Nanobody design against a stress-response A/B barrel protein

The target is a stress-response A/B barrel domain-containing protein from Lentisphaera.

Target sequence: MKKLLFLCVVLLFVSCQSNRQPDPRIVHVVLTWLNEPTNEKHRNMVIKASEEFLKIPGVLDVGVGIPLMSDRDIVDDSFDVGIFLTFKTEEDLQAYIDHPDHQATVKLILKPLVKKIKVYDIVDL

Starting nanobody, numbered sequentially along its chain: QVQLVESGGGLVQAGGSLRLSCAASGITEEFLLMAWYRQDPGKQRALVARIDFFGDAEYDDSVKGRFTISRDNAKNTVHLQMNSLKPEDTAVYYCNAKLLPISPAYWGQGTQVTVSS

Co-folded model of the target and the binder:
């Protein structure tokens, strides 16, 4: 009895999959001016609350900080806290705006502490 | 480790009053939100009253005008003054606190309030 050895050649398709997050298409920039700009507790409340926006579905990234002070006249460094968020789509931005956690943060933190807000929505082409 | 400890529960006759207190330990930051919840047997906890860092309070409709929530930010304490108590107010009452609107809540162990007819 001849034993036939079958060599099974298994073709392994090794795909190099990128672990990248989806490329963002929407950048939502929020500049805030505090009622009391020298109150560091109030500033930190805005910063810490804004960092939590990353937990809201559809938010891809969040950056929160203070102005980089500049001698250049074209730099508007007059705000107190700057926030940016990124989204894949305009629909994701709208869902964030309407989300109860975002609305709670606006009501409990931003409205009592912030006198002025400027918002810029940017489409990344 | 953060701990919330309730006190002031007990047995009281209808029309009476109780004052619940909750003290936080193990934390240096002041809570944004502090609240009292109640739990009836076999049910989920329900909000009774909430107070924010700025002193703005909201109440369940069933207790509005009878209960008053207050807080001392420096001591990280919250109180519930319960007046004109009814048998329906009988429940376990829980202290609840949050550092930020989105963050997870801390819970106390609960204190029994029993209002007899």

All structures and effects on binding described here are computed, not measured.

What happens when Glu58Gln removes the charge from a binder CDR2 residue that has no steady contact with the target? Predicted affinity stays about level. Gln58 only grazes target Lys107, so this position probably lies too far out to matter much. The starting design remains the template, meaning the best design so far, on which each step is built and against which it is judged.

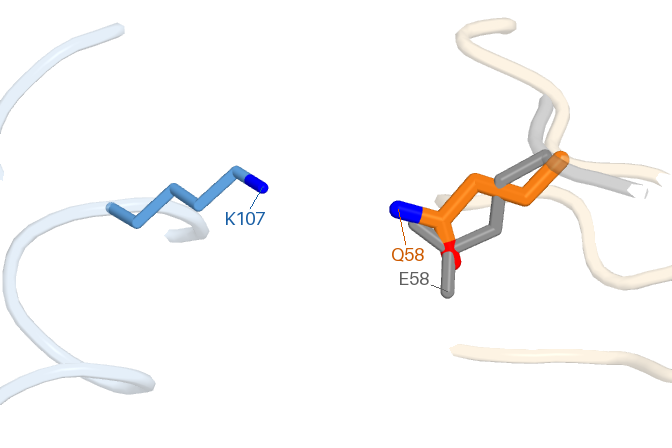
Glu58Gln is shown with target Lys107, with the old side chain gray, the new one orange and the target residue blue. These views use one predicted model apiece and draw its polar contacts as dashes; the text counts only contacts that most of the models share.

Binder Phe54 in CDR2 rests against target Met45, Pro112 and Leu113, while Ser103 in CDR3 brushes target Glu52. How do Phe54Leu and Ser103Gln fare together? The pair is predicted to be tolerated, and the template stays. Leu54 keeps only the Leu113 contact, a residue that binder Phe53 now also reaches, and Gln103 packs against and hydrogen-bonds to Glu52. The gains may offset the losses.

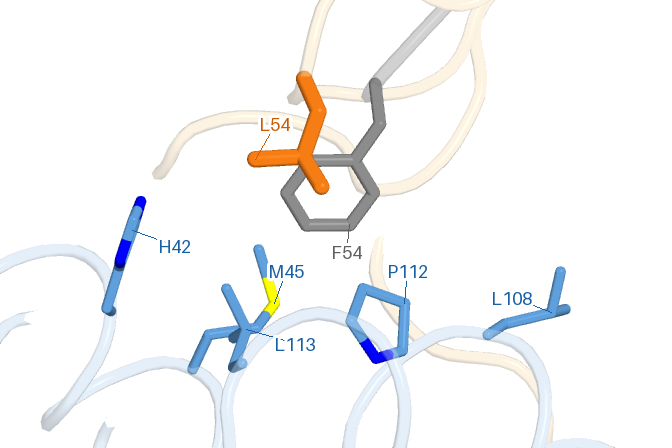
Phe54Leu is shown with target His42, Met45, Leu108, Pro112 and Leu113.

What follows from Leu32Arg, at a CDR1 residue lying against target Leu108 and Ile109, combined with Ser103Asp beside target Glu52? Predicted affinity falls, and neither change is kept. Arg32 retains both contacts, adds target Met45 and hydrogen-bonds to the Leu108 backbone, while binder Asp52 gains a salt bridge to target Lys107. However, Asp103 puts a negative charge near Glu52, binder Glu30 loses its salt bridge to target Lys41, and binder Phe53 and Phe54 leave Met45. Repulsion and these losses plausibly outweigh the gains.

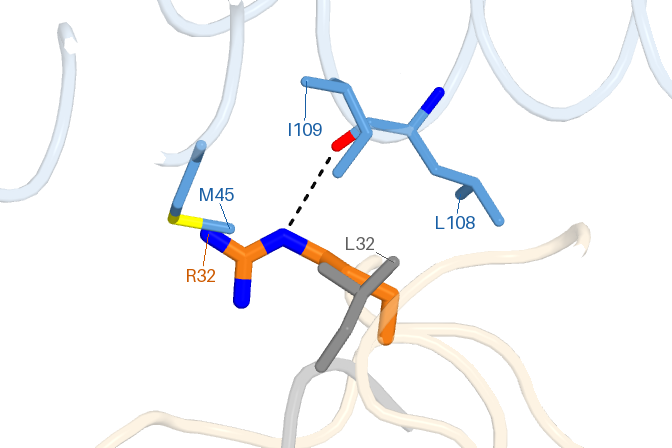
Leu32Arg is shown with target Met45, Leu108 and Ile109.

Binder Pro101 in CDR3 touches target Ala104, Thr105 and Ile109, and binder Leu32 touches Leu108 and Ile109. What do Leu32Met and Pro101Arg do? They are expected to hurt badly and are dropped. No reliable bound arrangement emerges, so there are no new contacts to interpret. A long, charged arginine may fit poorly where compact proline sat, but this step cannot separate the two changes.

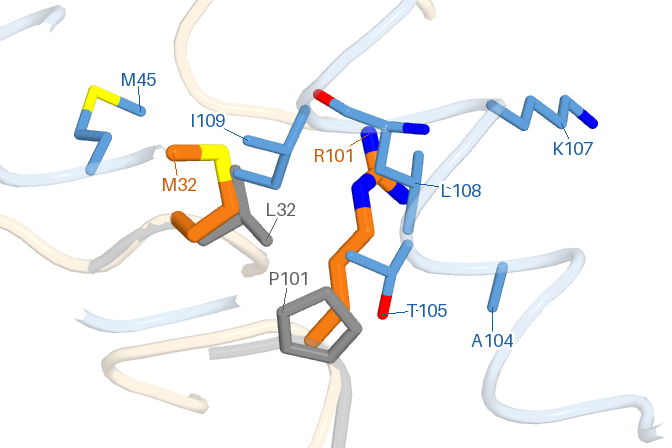
Pro101Arg and Leu32Met are laid onto the earlier design's pose, with target residues including Ala104, Thr105, Leu108 and Ile109.

How does Phe54Trp, which enlarges the binder ring facing target Met45, Pro112 and Leu113, affect the design? It makes little difference to predicted affinity and is not adopted. Trp54 keeps those contacts and hydrogen-bonds to the backbone of target Leu108, a residue that binder Asp52 now touches too. The contacts do not explain why these additions bring no benefit.

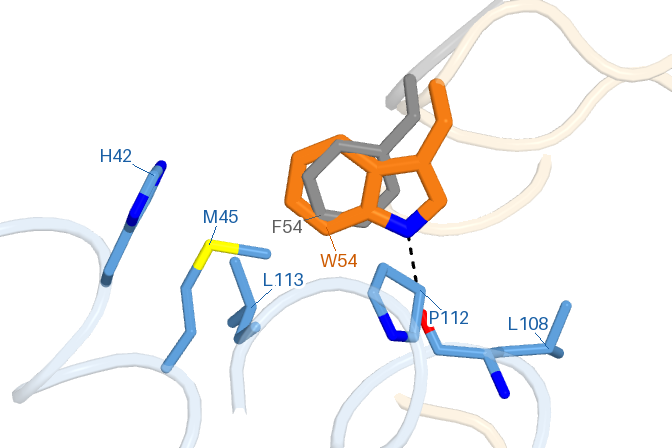
Phe54Trp is shown with target His42, Met45, Leu108, Pro112 and Leu113.

Binder Leu33 in CDR1 leans on target Leu108. What is the effect of Leu33Asn? Predicted affinity falls steeply, so the leucine stays. The nanobody can no longer be placed on the target with confidence. Asparagine is close to leucine in size but polar, which suggests that a hydrophobic side chain is needed here, either to cover Leu108 or to support the binder's own loops.

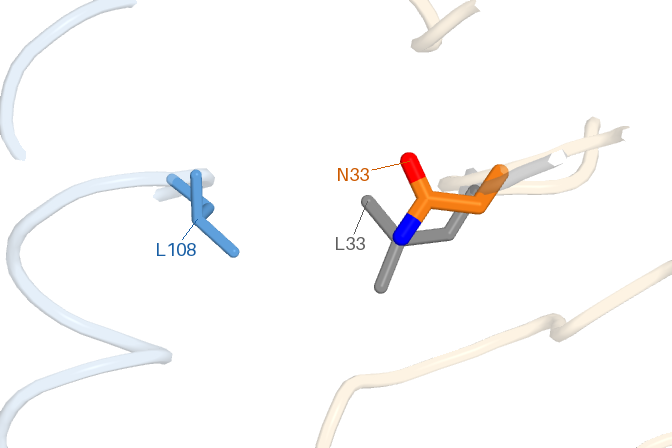
Leu33Asn is shown with target Leu108.

Binder Ile102 in CDR3 sits among target Glu52, Phe53, Lys55, Ile56 and Asp101. What comes of moving its side-chain branch with Ile102Leu? Predicted affinity rises, and Leu102 enters the template. It packs against Glu52, Lys55 and Asp101, and its backbone hydrogen-bonds to Glu52. Binder Ser103 gains backbone and side-chain hydrogen bonds to the same glutamate, although Pro101 loses target Ala104. Leucine probably lets the loop settle into better hydrogen-bonding geometry.

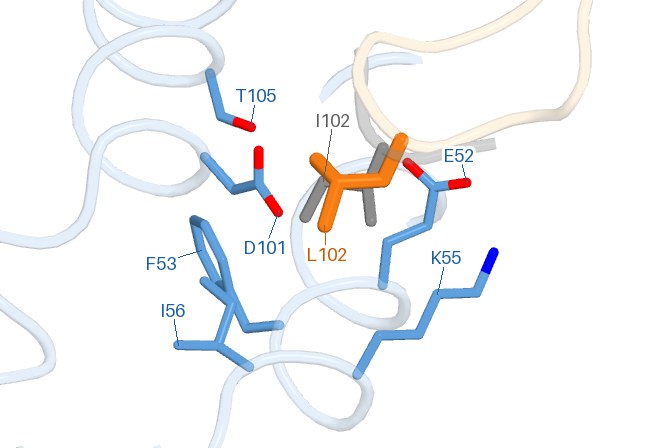
Ile102Leu is shown with target Glu52, Phe53, Lys55, Ile56 and Asp101.

What does Leu100Tyr do at a CDR3 position that touches target Lys48, Ala49 and Glu52? The change is expected to hurt, and the template stands. Tyr100 keeps Lys48 and Ala49 but trades Glu52 for target Ile109. Binder Pro101 shifts from Ile109 to target Ala104, and both Leu102 and Ser103 lose their backbone hydrogen bonds to Glu52. In this version of the loop, accommodating the ring seems to pull its neighbours out of place.

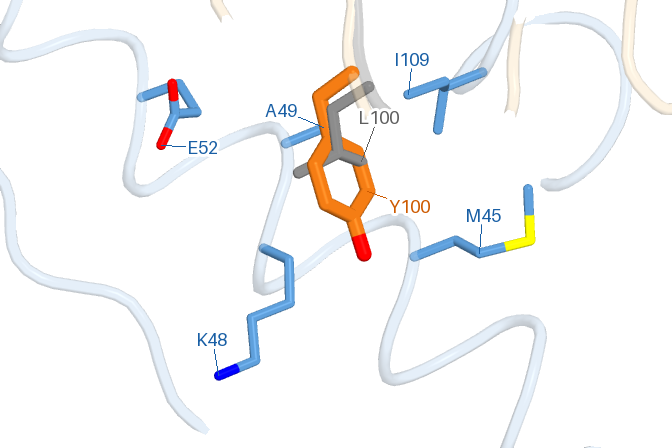
Leu100Tyr is shown with target Met45, Lys48, Ala49, Glu52 and Ile109.

Binder Leu33 meets target Leu108, and binder Pro101 meets target Thr105 and Ile109. How does the design respond to Leu33Lys with Pro101Tyr? This step is predicted to be severely damaging and is discarded. The modelled complex is too uncertain to read. Losing the hydrophobic residue at 33 could be enough, given Leu33Asn, though the bulky tyrosine may contribute.

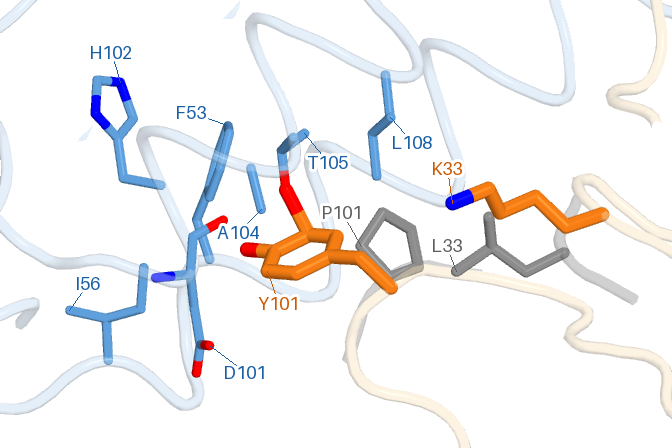
Pro101Tyr and Leu33Lys are shown with target residues including Asp101, Ala104, Thr105 and Leu108.

What if Leu100Tyr, facing target Lys48, Ala49 and Glu52, comes with Pro101Val, facing target Thr105 and Ile109? The pair is predicted to be advantageous, and both changes join the template. Tyr100 holds all the leucine's partners and adds target Met45 and Ile109. Val101 lies against target Asp101 and Ala104, and binder Leu102 gains a backbone hydrogen bond to target Lys55. Since tyrosine alone lowers predicted affinity, valine makes the difference in this setting, perhaps because removing proline's rigid ring lets the loop seat the tyrosine.

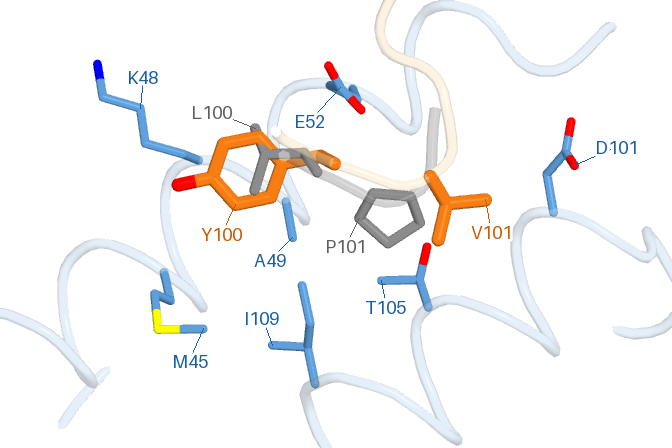
Leu100Tyr and Pro101Val are shown with target residues including Met45, Lys48, Glu52, Asp101 and Ile109.

Binder Tyr100 now spans target Met45, Lys48, Ala49, Glu52 and Ile109, while Leu33 still contacts target Leu108. What results from Leu33Gln and Tyr100Phe? There is a large fall in predicted affinity, and the template is unchanged. No dependable binding geometry is found. Another polar replacement for Leu33 is the likelier cause, although a cost from losing the tyrosine hydroxyl cannot be excluded.

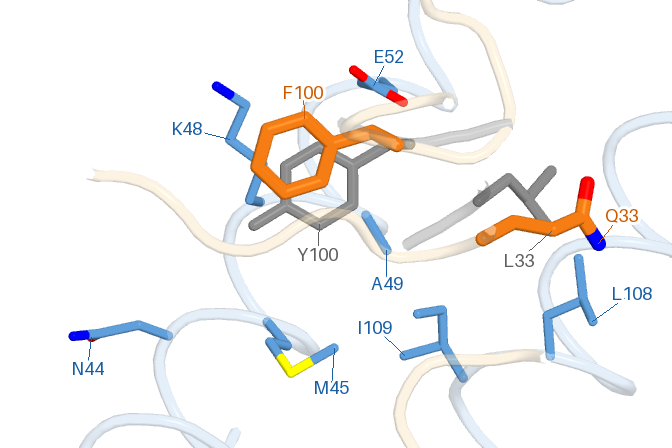
Tyr100Phe and Leu33Gln are shown with target residues including Met45, Lys48, Glu52, Leu108 and Ile109.

The binder's Phe53 in CDR2 lies across target Lys41 and Met45. How does Phe53Val fare? It is expected to hurt greatly and is set aside. Val53 scarcely reaches Met45, binder Leu32 loses target Leu108, and Tyr100 loses target Met45 and Ile109. The large ring appears to brace the surrounding interface in a way that a short side chain cannot.

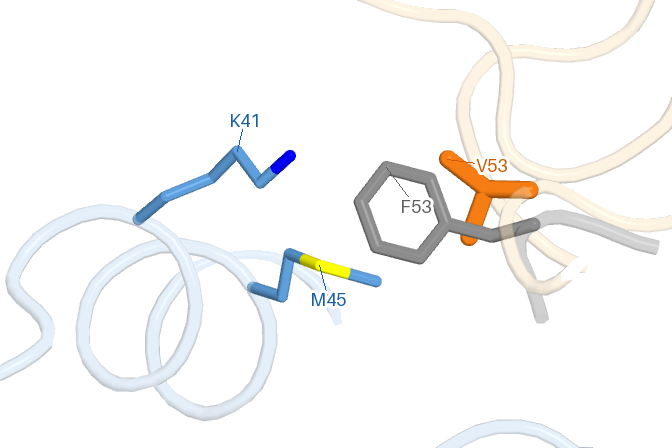
Phe53Val is shown with target Lys41 and Met45.

What happens when Phe53Tyr, facing target Lys41 and Met45, is paired with Leu102Ile, at a residue that touches target Glu52, Lys55, Ile56 and Asp101 and makes backbone hydrogen bonds to the first two? Predicted affinity falls, so neither is retained. Tyr53 keeps only Met45, and Ile102 still packs but lacks those hydrogen bonds. Binder Leu32 and Tyr100 also lose some packing. The earlier result at 102 points toward isoleucine as the cause, though this step alone cannot establish that.

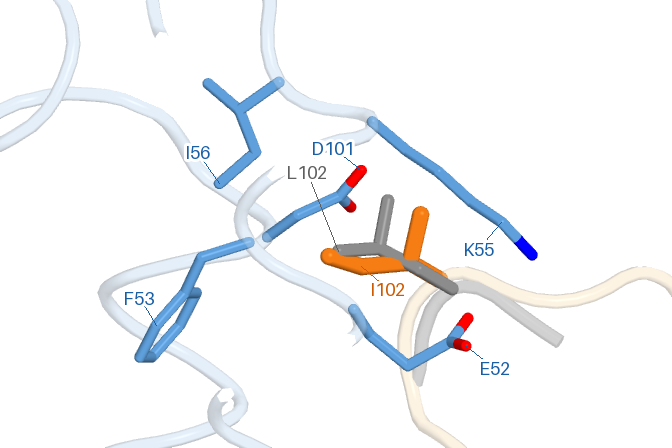
Leu102Ile is shown with target Glu52, Phe53, Lys55, Ile56 and Asp101.

Binder Ser103 hydrogen-bonds to target Glu52 through both backbone and side chain. What does Ser103Asn bring? The change is predicted to be damaging, and serine stays. Asn103 makes a side-chain hydrogen bond to Glu52, but the backbone bond disappears. The smaller serine probably lets this loop come close enough to form both.

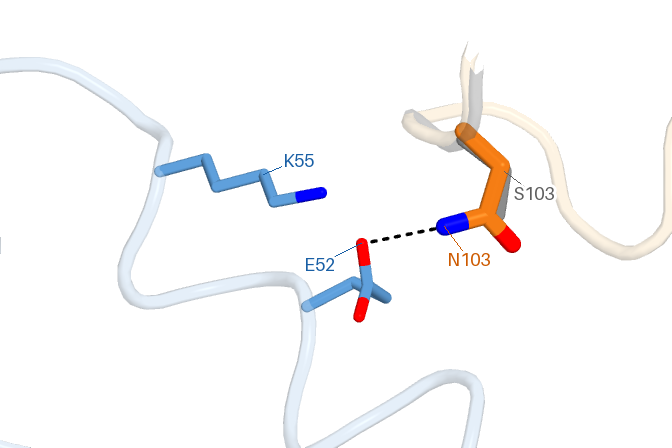
Ser103Asn is shown with target Glu52 and Lys55.

Binder Glu30 in CDR1 packs against target Lys41 and forms a salt bridge with it, while Tyr100 covers target Met45, Lys48, Ala49, Glu52 and Ile109. Where do Glu30Tyr and Tyr100His lead? Predicted affinity falls sharply, and both are dropped. The variant yields no trustworthy pose. It removes a charge partner for Lys41 and puts a smaller, more polar ring at 100, and either could be responsible.

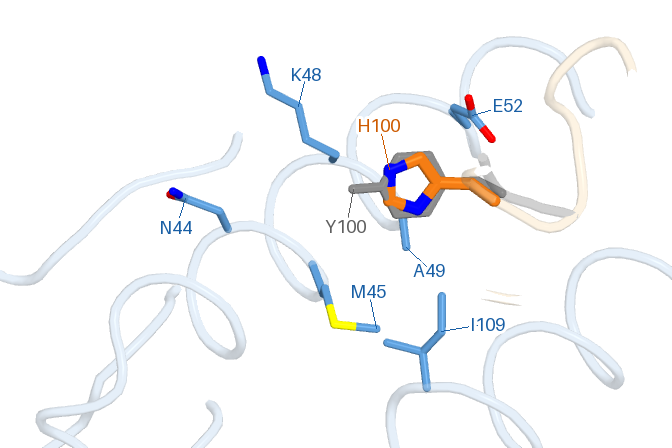
Tyr100His is shown with target Asn44, Met45, Lys48, Ala49, Glu52 and Ile109.

What is the effect of Leu102Asn with Ser103Tyr, where the leucine nestles among target Glu52, Lys55, Ile56 and Asp101 and both old residues hydrogen-bond to Glu52? Together they are expected to hurt severely, and the template holds. The nanobody's position on the target becomes uncertain. Asparagine may give up hydrophobic packing and tyrosine may crowd Glu52, but their separate effects are unknown.

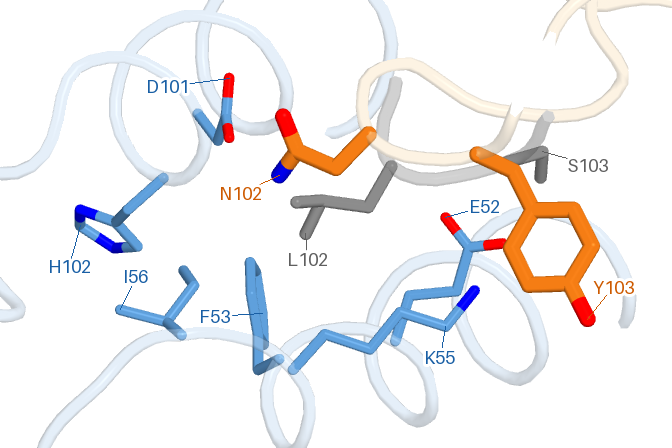
Leu102Asn and Ser103Tyr are laid onto the earlier design's pose, with target residues including Glu52, Lys55, Ile56 and Asp101.

Glu30Asp shortens the binder side chain that packs and pairs with target Lys41, and Leu99Phe enlarges a CDR3 residue with no lasting target contact. How do they do together? They are expected to help, and both enter the template. Asp30 keeps the salt bridge without the packing, and Phe99 likewise makes no steady contact. The contacts do not explain the gain, and neither change can be credited alone.

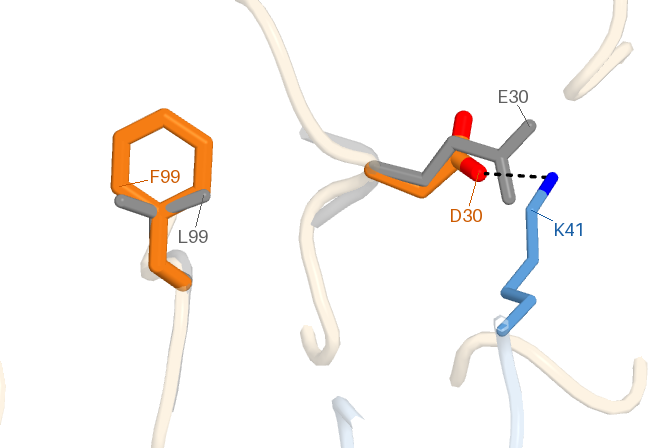
Glu30Asp and Leu99Phe are shown with target Lys41.

What does Phe53Tyr do by itself, adding a hydroxyl to the binder ring that touches target Lys41 and Met45? It is predicted to be tolerated, with no clear gain, so phenylalanine stays. Tyr53 keeps Met45 but loses Lys41, and binder Asp52 picks up target Leu108. An aromatic ring on Met45 seems sufficient, which supports attributing the earlier paired loss to Leu102Ile, although the template has since changed.

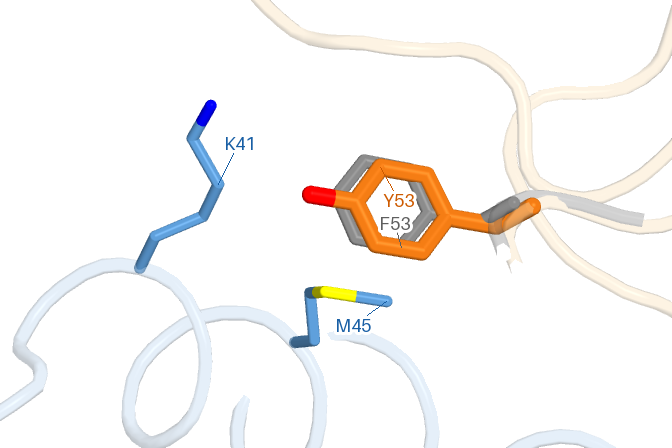
Phe53Tyr is shown with target Lys41 and Met45.

The best design overall carries Glu30Asp, Leu99Phe, Leu100Tyr, Pro101Val and Ile102Leu. Its predicted affinity is far above that of the start, and its interface is modelled with confidence.

Final sequence: QVQLVESGGGLVQAGGSLRLSCAASGITEDFLLMAWYRQDPGKQRALVARIDFFGDAEYDDSVKGRFTISRDNAKNTVHLQMNSLKPEDTAVYYCNAKFYVLSPAYWGQGTQVTVSS

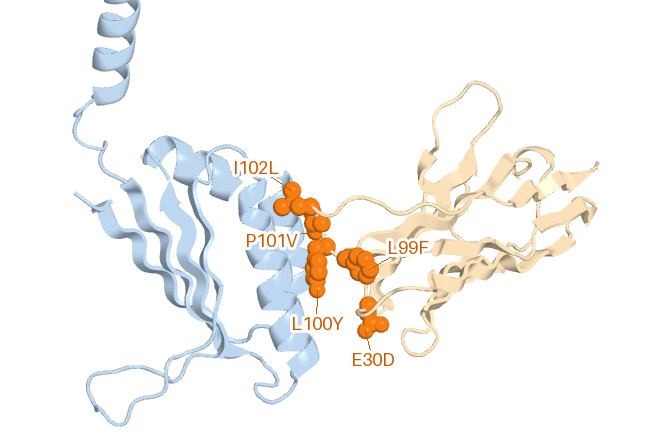
The whole final complex is shown with the target pale blue, the binder pale orange and the side chains that differ from the start as orange spheres.

Against this target, the predictions favor a binder that packs closely on a mostly helical surface and hydrogen-bonds to target Glu52. In CDR3, they favor Tyr100 over target Met45, Lys48, Ala49 and Glu52, provided that valine replaces proline at 101, where it meets target Asp101, Ala104 and Thr105. Leucine is preferred to isoleucine at 102, where it packs by target Phe53 and Ile56 and makes backbone hydrogen bonds to Glu52 and Lys55. A small serine at 103 completes the bonding to Glu52.

Elsewhere, the predictions favor an acidic residue at binder position 30 for target Lys41, with aspartate doing best when accompanied by Phe99. They also favor leucines at 32 and 33 against target Leu108, and an aromatic ring at 53 against target Met45. Binder positions 54 and 58 appear more forgiving. The clearest things to avoid are a polar residue at 33, a small one at 53 and changes that cost CDR3 its backbone hydrogen bonds. Arginine at 32, bulky residues at 101, a polar residue at 102 and a negative charge at 103 also look unfavorable, though each is seen only alongside another change.